Fitting a minibinder to a helical surface of a 14-3-3 protein

A site that mixes hydrophobic side chains with charged ones poses a double problem: a binder has to cover the greasy patches without stranding the neighbouring charges away from water. The target here, a 14-3-3 domain-containing protein from Nematocera, presented such a surface to an 80-residue helical minibinder. All structures and binding outcomes below were predicted by computation, and none was measured.

Target sequence: MSSVDKEELVQKAKLAEQSERYDDMAQAMKSVTETGVELSNEERNLLSVAYKNVVGARSFIEREAKKIFLAL

Starting binder: SNFEKQLIKAFFPGNDADLALKLALKYGRRYKRKVKAGENPAETLRKTVEAAYKEFKENGLIVEDIRDLVTVIVVLAAEQ

In silico complex, binder last:
Amino acid sequence: MSSVDKEELVQKAKLAEQSERYDDMAQAMKSVTETGVELSNEERNLLSVAYKNVVGARSFIEREAKKIFLAL
Amino acid sequence: SNFEKQLIKAFFPGNDADLALKLALKYGRRYKRKVKAGENPAETLRKTVEAAYKEFKENGLIVEDIRDLVTVIVVLAAEQ
């Protein structure tokens, strides 16, 4: 597993936060978790920030619920 | 998935994360089963999250914006 790939994803999340692109931020931090490495305190904070902003949008919940319905 | 585990750890430190994950799986499976049985997805989600929220509170799993968090972790658990 490459720590360089994780650092690039974390940087992408920080840039997305600055641009208030919280969907992009959340996707980047999800990819960080998929590297399998335990998150640092900074990375965990970025994940929580991204997710608080994404889950507040009703559209996110509706999209995830629709995926379950379509998988039936 | 590791994503759901890390997300829960971001809001529930220590042993609380393990309990929160167990509850998320419980209610995610309940939600998925009811939707597969033909229940209305939006109403079922609301009811399932309310039940999950009450059990989260009863176990001391209380954080800022917990209803939105519970909604998301239940939905993510149902996708698995």

At the start, binder helix 1 laid F3 and L7 against target Y51, helix 2 reached target I68, F69 and L72, and helix 4 ran from target V55 to I68. Each candidate was made from the best design so far, called the reference, and compared with it. Residues belong to the binder unless marked as the target's.

The first candidate, K32Y, gave a large gain in predicted affinity. The lysine in helix 2 had only grazed target I68, whereas the tyrosine packed against it, plausibly because a broad ring covers a branched hydrocarbon better than a flexible, charged chain does. The whole pose also shifted. N2 gained a hydrogen bond to the backbone of target V37, and Q6 one to target E38, while Y31, D68 and T71 each gave up a packing partner. The benefit may therefore have reached well beyond the ring. This candidate became the reference.

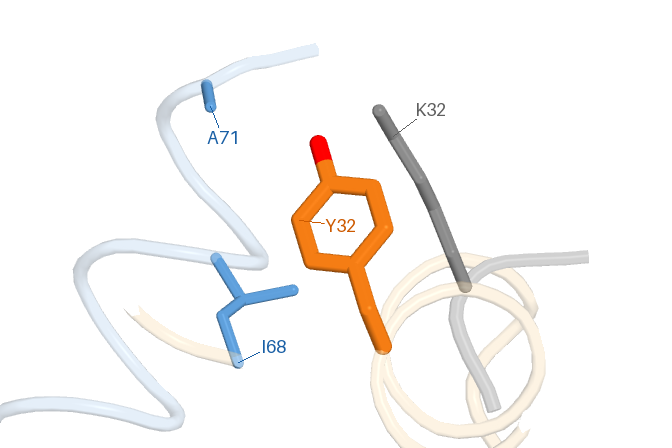
K32Y beside target I68 and A71, with the old side chain in gray, the new one in orange and target residues in blue. The close-ups each come from a single predicted structure, whose polar contacts are dashed; a bond that most other predictions lack is treated as absent in the text.

With Q6H/L7D/K9G, binding was expected to fall far below the reference. Q6 had hydrogen-bonded to target E38 and the backbone of target L39, L7 had rested on target L47 and Y51, and K9 had paired with target E38. The candidate could not be placed reliably. A carboxylate in leucine's hydrophobic seat was a likely liability, although the three changes could not be separated.

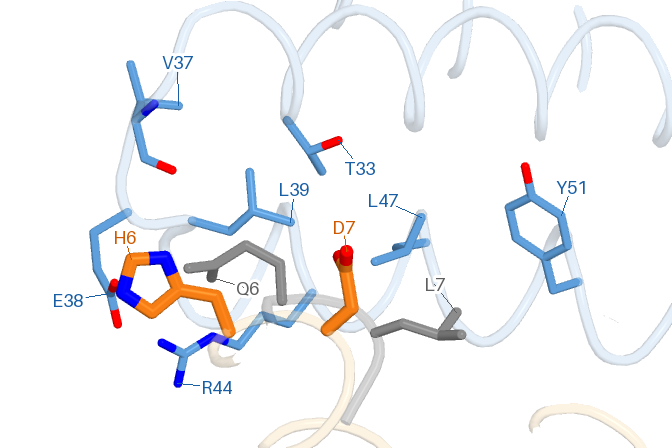
Q6H and L7D laid onto the earlier pose, near target E38, L39, L47 and Y51.

For F3E/Q6F/T71I, the computed verdict was strongly destabilizing for binding, and no dependable pose emerged. The changes removed the ring that had lain against target K30, T33 and Y51, took away the hydrogen-bonding amide at position 6, and enlarged the residue facing target Y51 and V55. Any of these could have contributed.

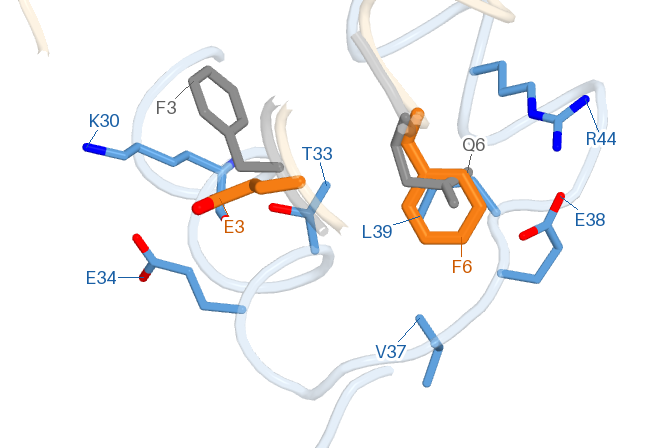
Q6F and F3E laid onto the earlier pose, near target K30, T33, E38 and L39.

K9L left the binder's predicted potency about where it was. The lysine had formed a salt bridge with target E38, but had also sat against the like charge of target R44. Leucine hardly reached that arginine, and Q6 lost its hydrogen bond to target E38. Lost attraction and relieved repulsion may have roughly cancelled. The reference kept K9.

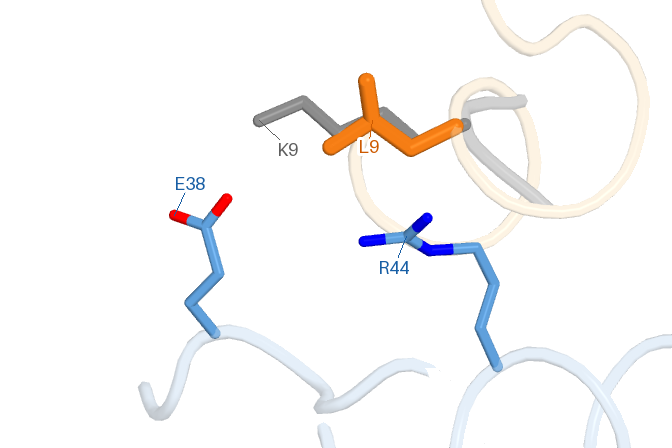
K9L with target E38 and R44.

Taken together, L19A/R46E/I66P/V74A appeared to favor binding in the model. Only position 74 touched the target consistently: valine had met target V55 and F60, and alanine kept just the former. The contacts did not explain the gain, which might have involved the binder's own fold. All four changes entered the reference.

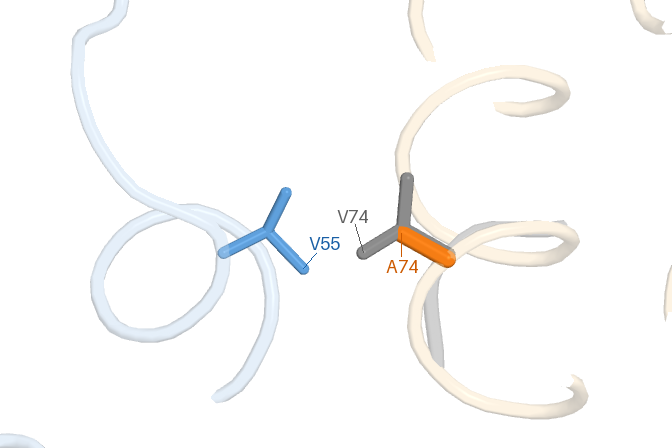
V74A next to target V55.

The candidate Q6Y/Y53W/P66L showed a loss in predicted affinity. Tyrosine still lay against target T33, E38 and L39 but made none of glutamine's hydrogen bonds, and N2 lost its bonds to the backbone of target T33 and V37. Positions 53 and 66 had no lasting contact with the target. Weaker polar anchoring of helix 1 was thus a reasonable reading, though effects within the binder remained possible.

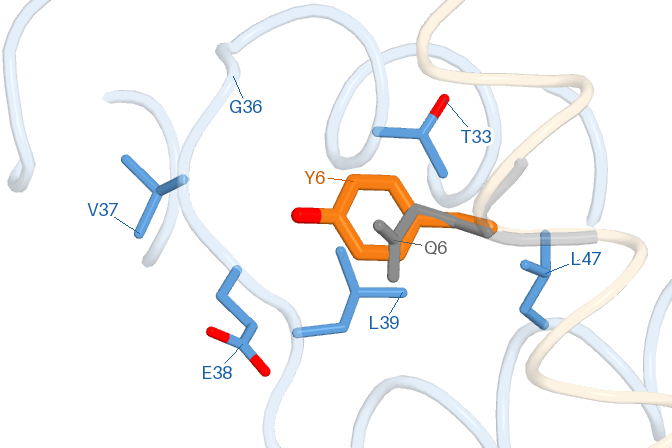
Q6Y among target T33, V37, E38 and L39.

Once E46K/T71E/V75P was introduced, binding was expected to decrease sharply. K46 newly reached target I68, and position 71 traded target Y51 for target K52 while staying on target V55. Proline preserved the contact of position 75 with target Y51, but it lacks the backbone NH that a helix uses for hydrogen bonding. Strain in helix 4 and a charge beside a hydrophobic patch were both plausible costs.

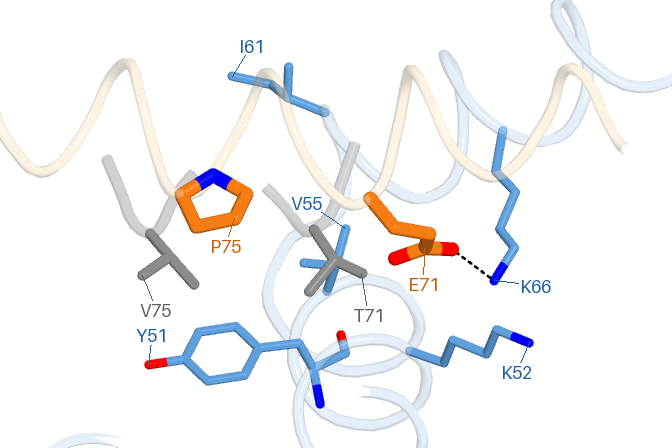
T71E and V75P facing target Y51, K52 and V55.

The verdict on A42G was neutral for predicted binding. Neither residue at this helix 3 position made a steady contact with the target, so removing the methyl group apparently cost the interface little. The change was not retained.

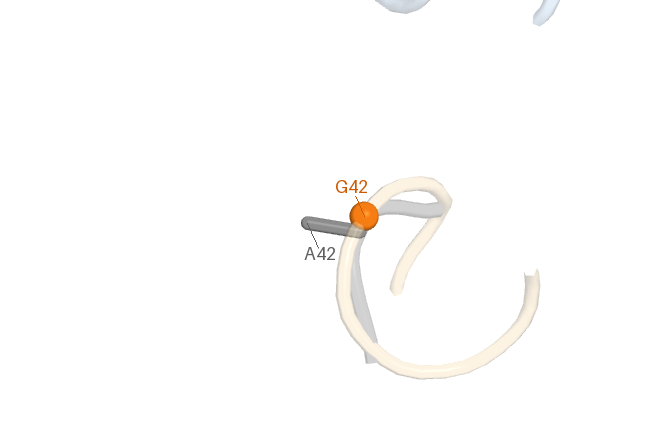
A42G, with no target residue near enough to be drawn.

Q6E/Y53K/E79D rendered the binder more potent, as modelled. Glutamate at position 6 kept the packing on target T33 and L39 and the hydrogen bond to the latter's backbone, and it added a salt bridge with target R44. Nearly the same shape as glutamine now carried a complementary charge. D79 maintained the salt bridge that E79 had made with target K30, and K53 stayed out of the interface. Elsewhere, K36 gained a hydrogen bond to the backbone of target A71, while N2, L7 and K9 lost interactions with target V37, L47 and E38, respectively. The new ion pair was an attractive explanation, but Q6E was not tested alone. All three changes were carried forward.

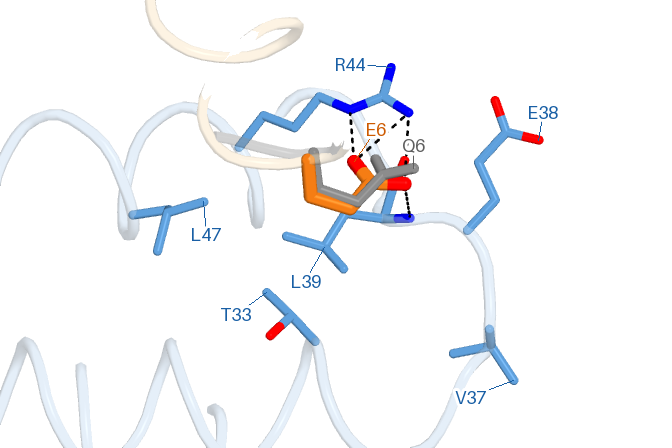
Q6E with target T33, E38, L39 and R44.

On its own, A78G appeared to disfavor modelled binding. Alanine had packed against target E64, whereas glycine made a backbone hydrogen bond to target K67. That bond, and one restored between N2 and target V37, seemingly did not repay the loss of the methyl group or glycine's weaker preference for a helix.

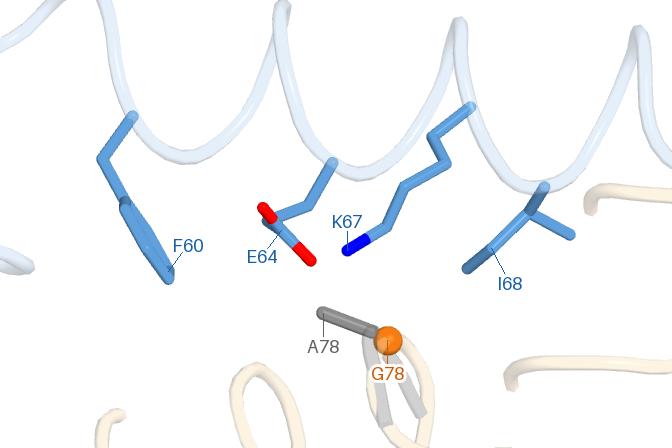
A78G near target F60, E64, K67 and I68.

E6K brought a large loss in computed affinity. The salt bridge with target R44 and the bond to the backbone of target L39 both vanished, and the binder took a different pose, with the lysine engaging target E34. Lysine cannot accept a hydrogen bond as glutamate does, and it would be repelled by the arginine. This single change suggested that position 6 helped set the placement of the entire binder.

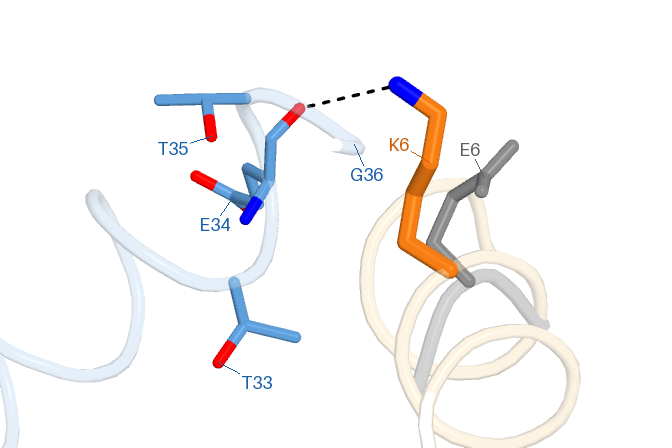
E6K beside target T33, E34, T35 and G36.

With E6V/L7S/V35A, binding was expected to drop steeply, and the model found no convincing arrangement of the complex. Valine could not supply the polar bonds of E6, serine offered less hydrocarbon than L7 had presented to target Y51, and alanine shortened the side chain that had met target A65 and I68. Helices 1 and 2 may have loosened at once.

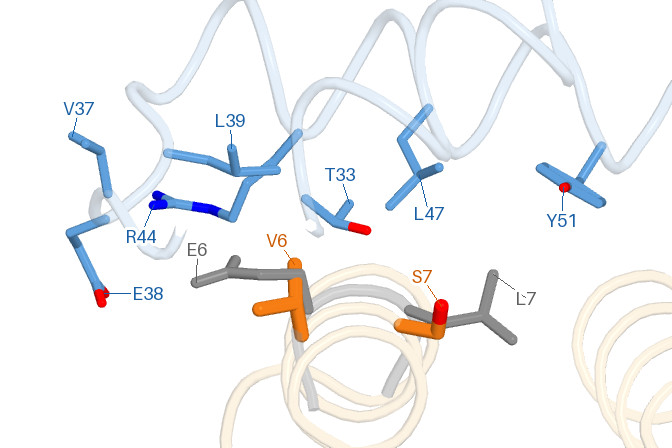
E6V and L7S near target L39, R44, L47 and Y51.

N2R/E6Y/G38E was predicted to be destabilizing for binding. Arginine leaned on target G36 in place of asparagine's hydrogen bond to the backbone of target T33. Tyrosine again provided packing without polar bonds, and K9 moved off target R44. The binder's new E38 settled against target F69, and A74 touched target V55, but added packing apparently did not make up for the missing bonds.

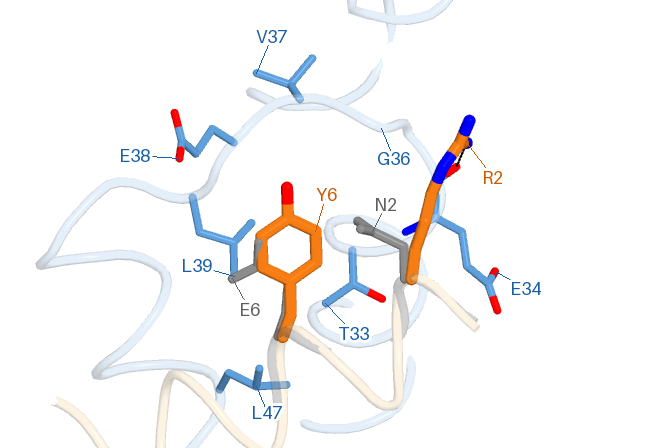
E6Y and N2R with target T33, G36, E38 and L39.

T71L made the binder much less potent in the prediction. Threonine had fitted against target Y51 and V55, and leucine touched both and target K52 as well. V75 gained target F60, while K36 exchanged its hydrogen bond to target A71 for packing on target L72. The contacts alone hardly accounted for so large a loss. Perhaps the longer side chain kept helix 4 from seating closely.

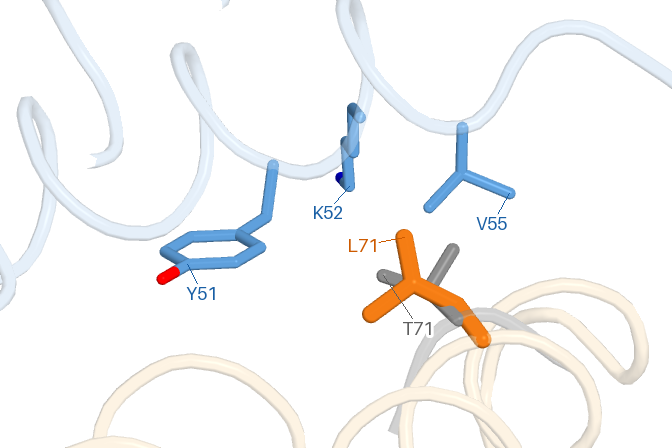
T71L against target Y51, K52 and V55.

By itself, F3I appeared to weaken predicted binding. Isoleucine met the same partners, target K30, T33 and Y51, and helix 1 even recovered contacts with target L47 and E38. The difference probably lay in the quality of the fit, since a flat aromatic ring offers a tyrosine a surface that a smaller, branched chain cannot.

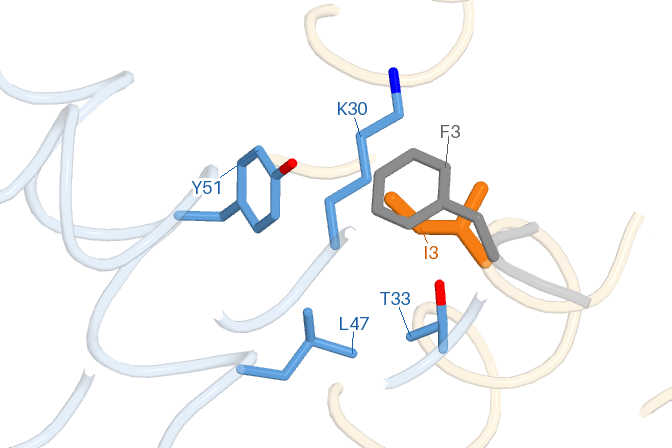
F3I among target K30, T33, L47 and Y51.

T71V produced essentially no change in predicted affinity. Valine touched target Y51, K52 and V55, just as leucine had, and D68 gained a salt bridge with target K52. Since valine closely matches threonine in shape, a compact, beta-branched side chain seemed to matter more here than the hydroxyl. The reference kept T71.

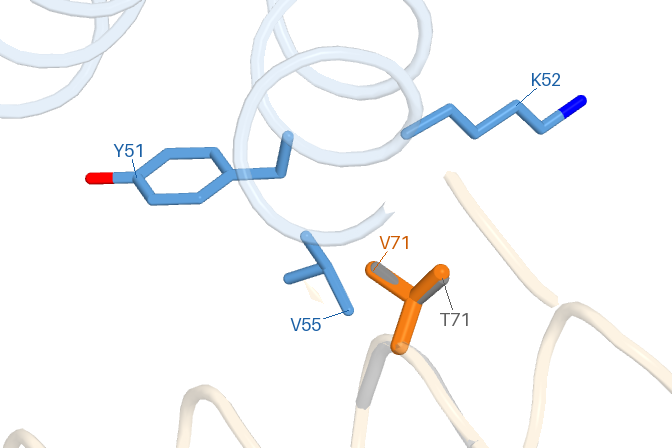
T71V against target Y51, K52 and V55.

With V35I, binding was expected to stay level with the reference. Both side chains rested on target A65 and I68, suggesting that there was room for an extra carbon but little more surface to bury. Valine was retained.

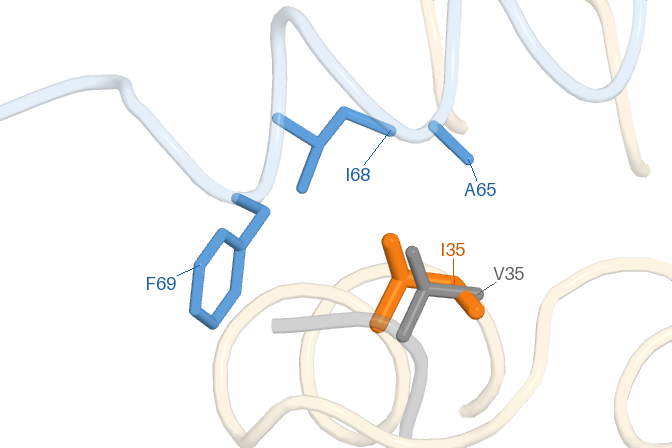
V35I near target A65, I68 and F69.

For E6Y/F11E/Y32R/T71Q, the computed verdict was severely destabilizing for binding, with no trustworthy pose. The candidate gave up the carboxylate paired with target R44 and lengthened the compact residue at 71. It also replaced two rings with charges: F11, which had covered target S48, Y51 and K52, and Y32, which had covered target I68. The loss could not be assigned to any one change.

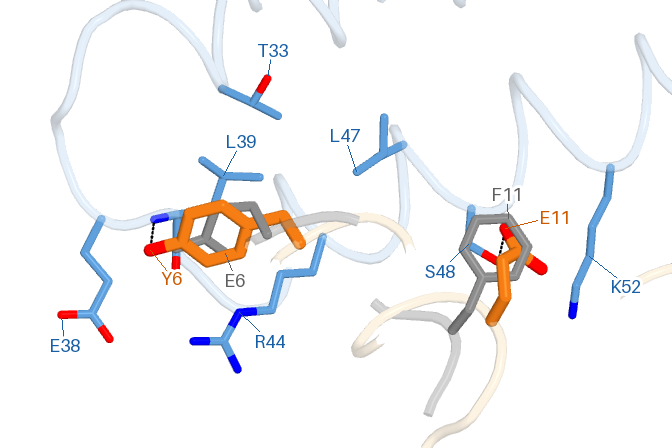
E6Y and F11E near target L39, R44, S48 and K52.

The best design overall was therefore the reference established by Q6E/Y53K/E79D, which also carried K32Y and L19A/R46E/I66P/V74A. It was predicted to bind far better than the starting binder, and its interface was modelled with confidence.

Final binder: SNFEKELIKAFFPGNDADAALKLALKYGRRYYRKVKAGENPAETLEKTVEAAKKEFKENGLIVEDPRDLVTVIAVLAADQ

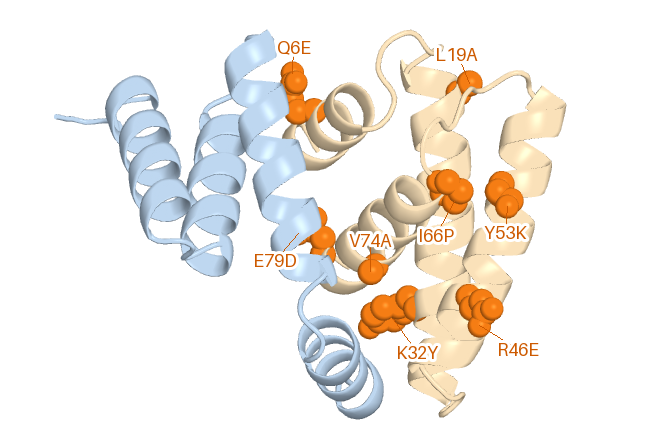
The whole final complex, with the target in pale blue, the binder in pale orange and the side chains that differ from the start as orange spheres.

The predictions favored a binder that surrounded target Y51 with F3, L7, F11, T71 and V75, and covered target I68 with Y32 and V35. Aromatic rings did better than the alternatives tried at 3 and 32. Position 71 suited a compact threonine or valine, position 35 took valine or isoleucine, and alanine was preferred to glycine at 78. Around this packing, the favored design placed polar anchors: E6 on target R44 and the backbone of target L39, D79 on target K30, and N2 and K36 on the backbone of target T33 and A71, respectively.

The predictions argued against lysine at 6 and leucine at 71. With less certainty, because those changes came in groups, they also argued against aromatic residues at 6, charged or small polar residues at 3, 7 and 11, and proline at 75. On this surface, matching shape and charge served predicted binding better than simply touching more of the target.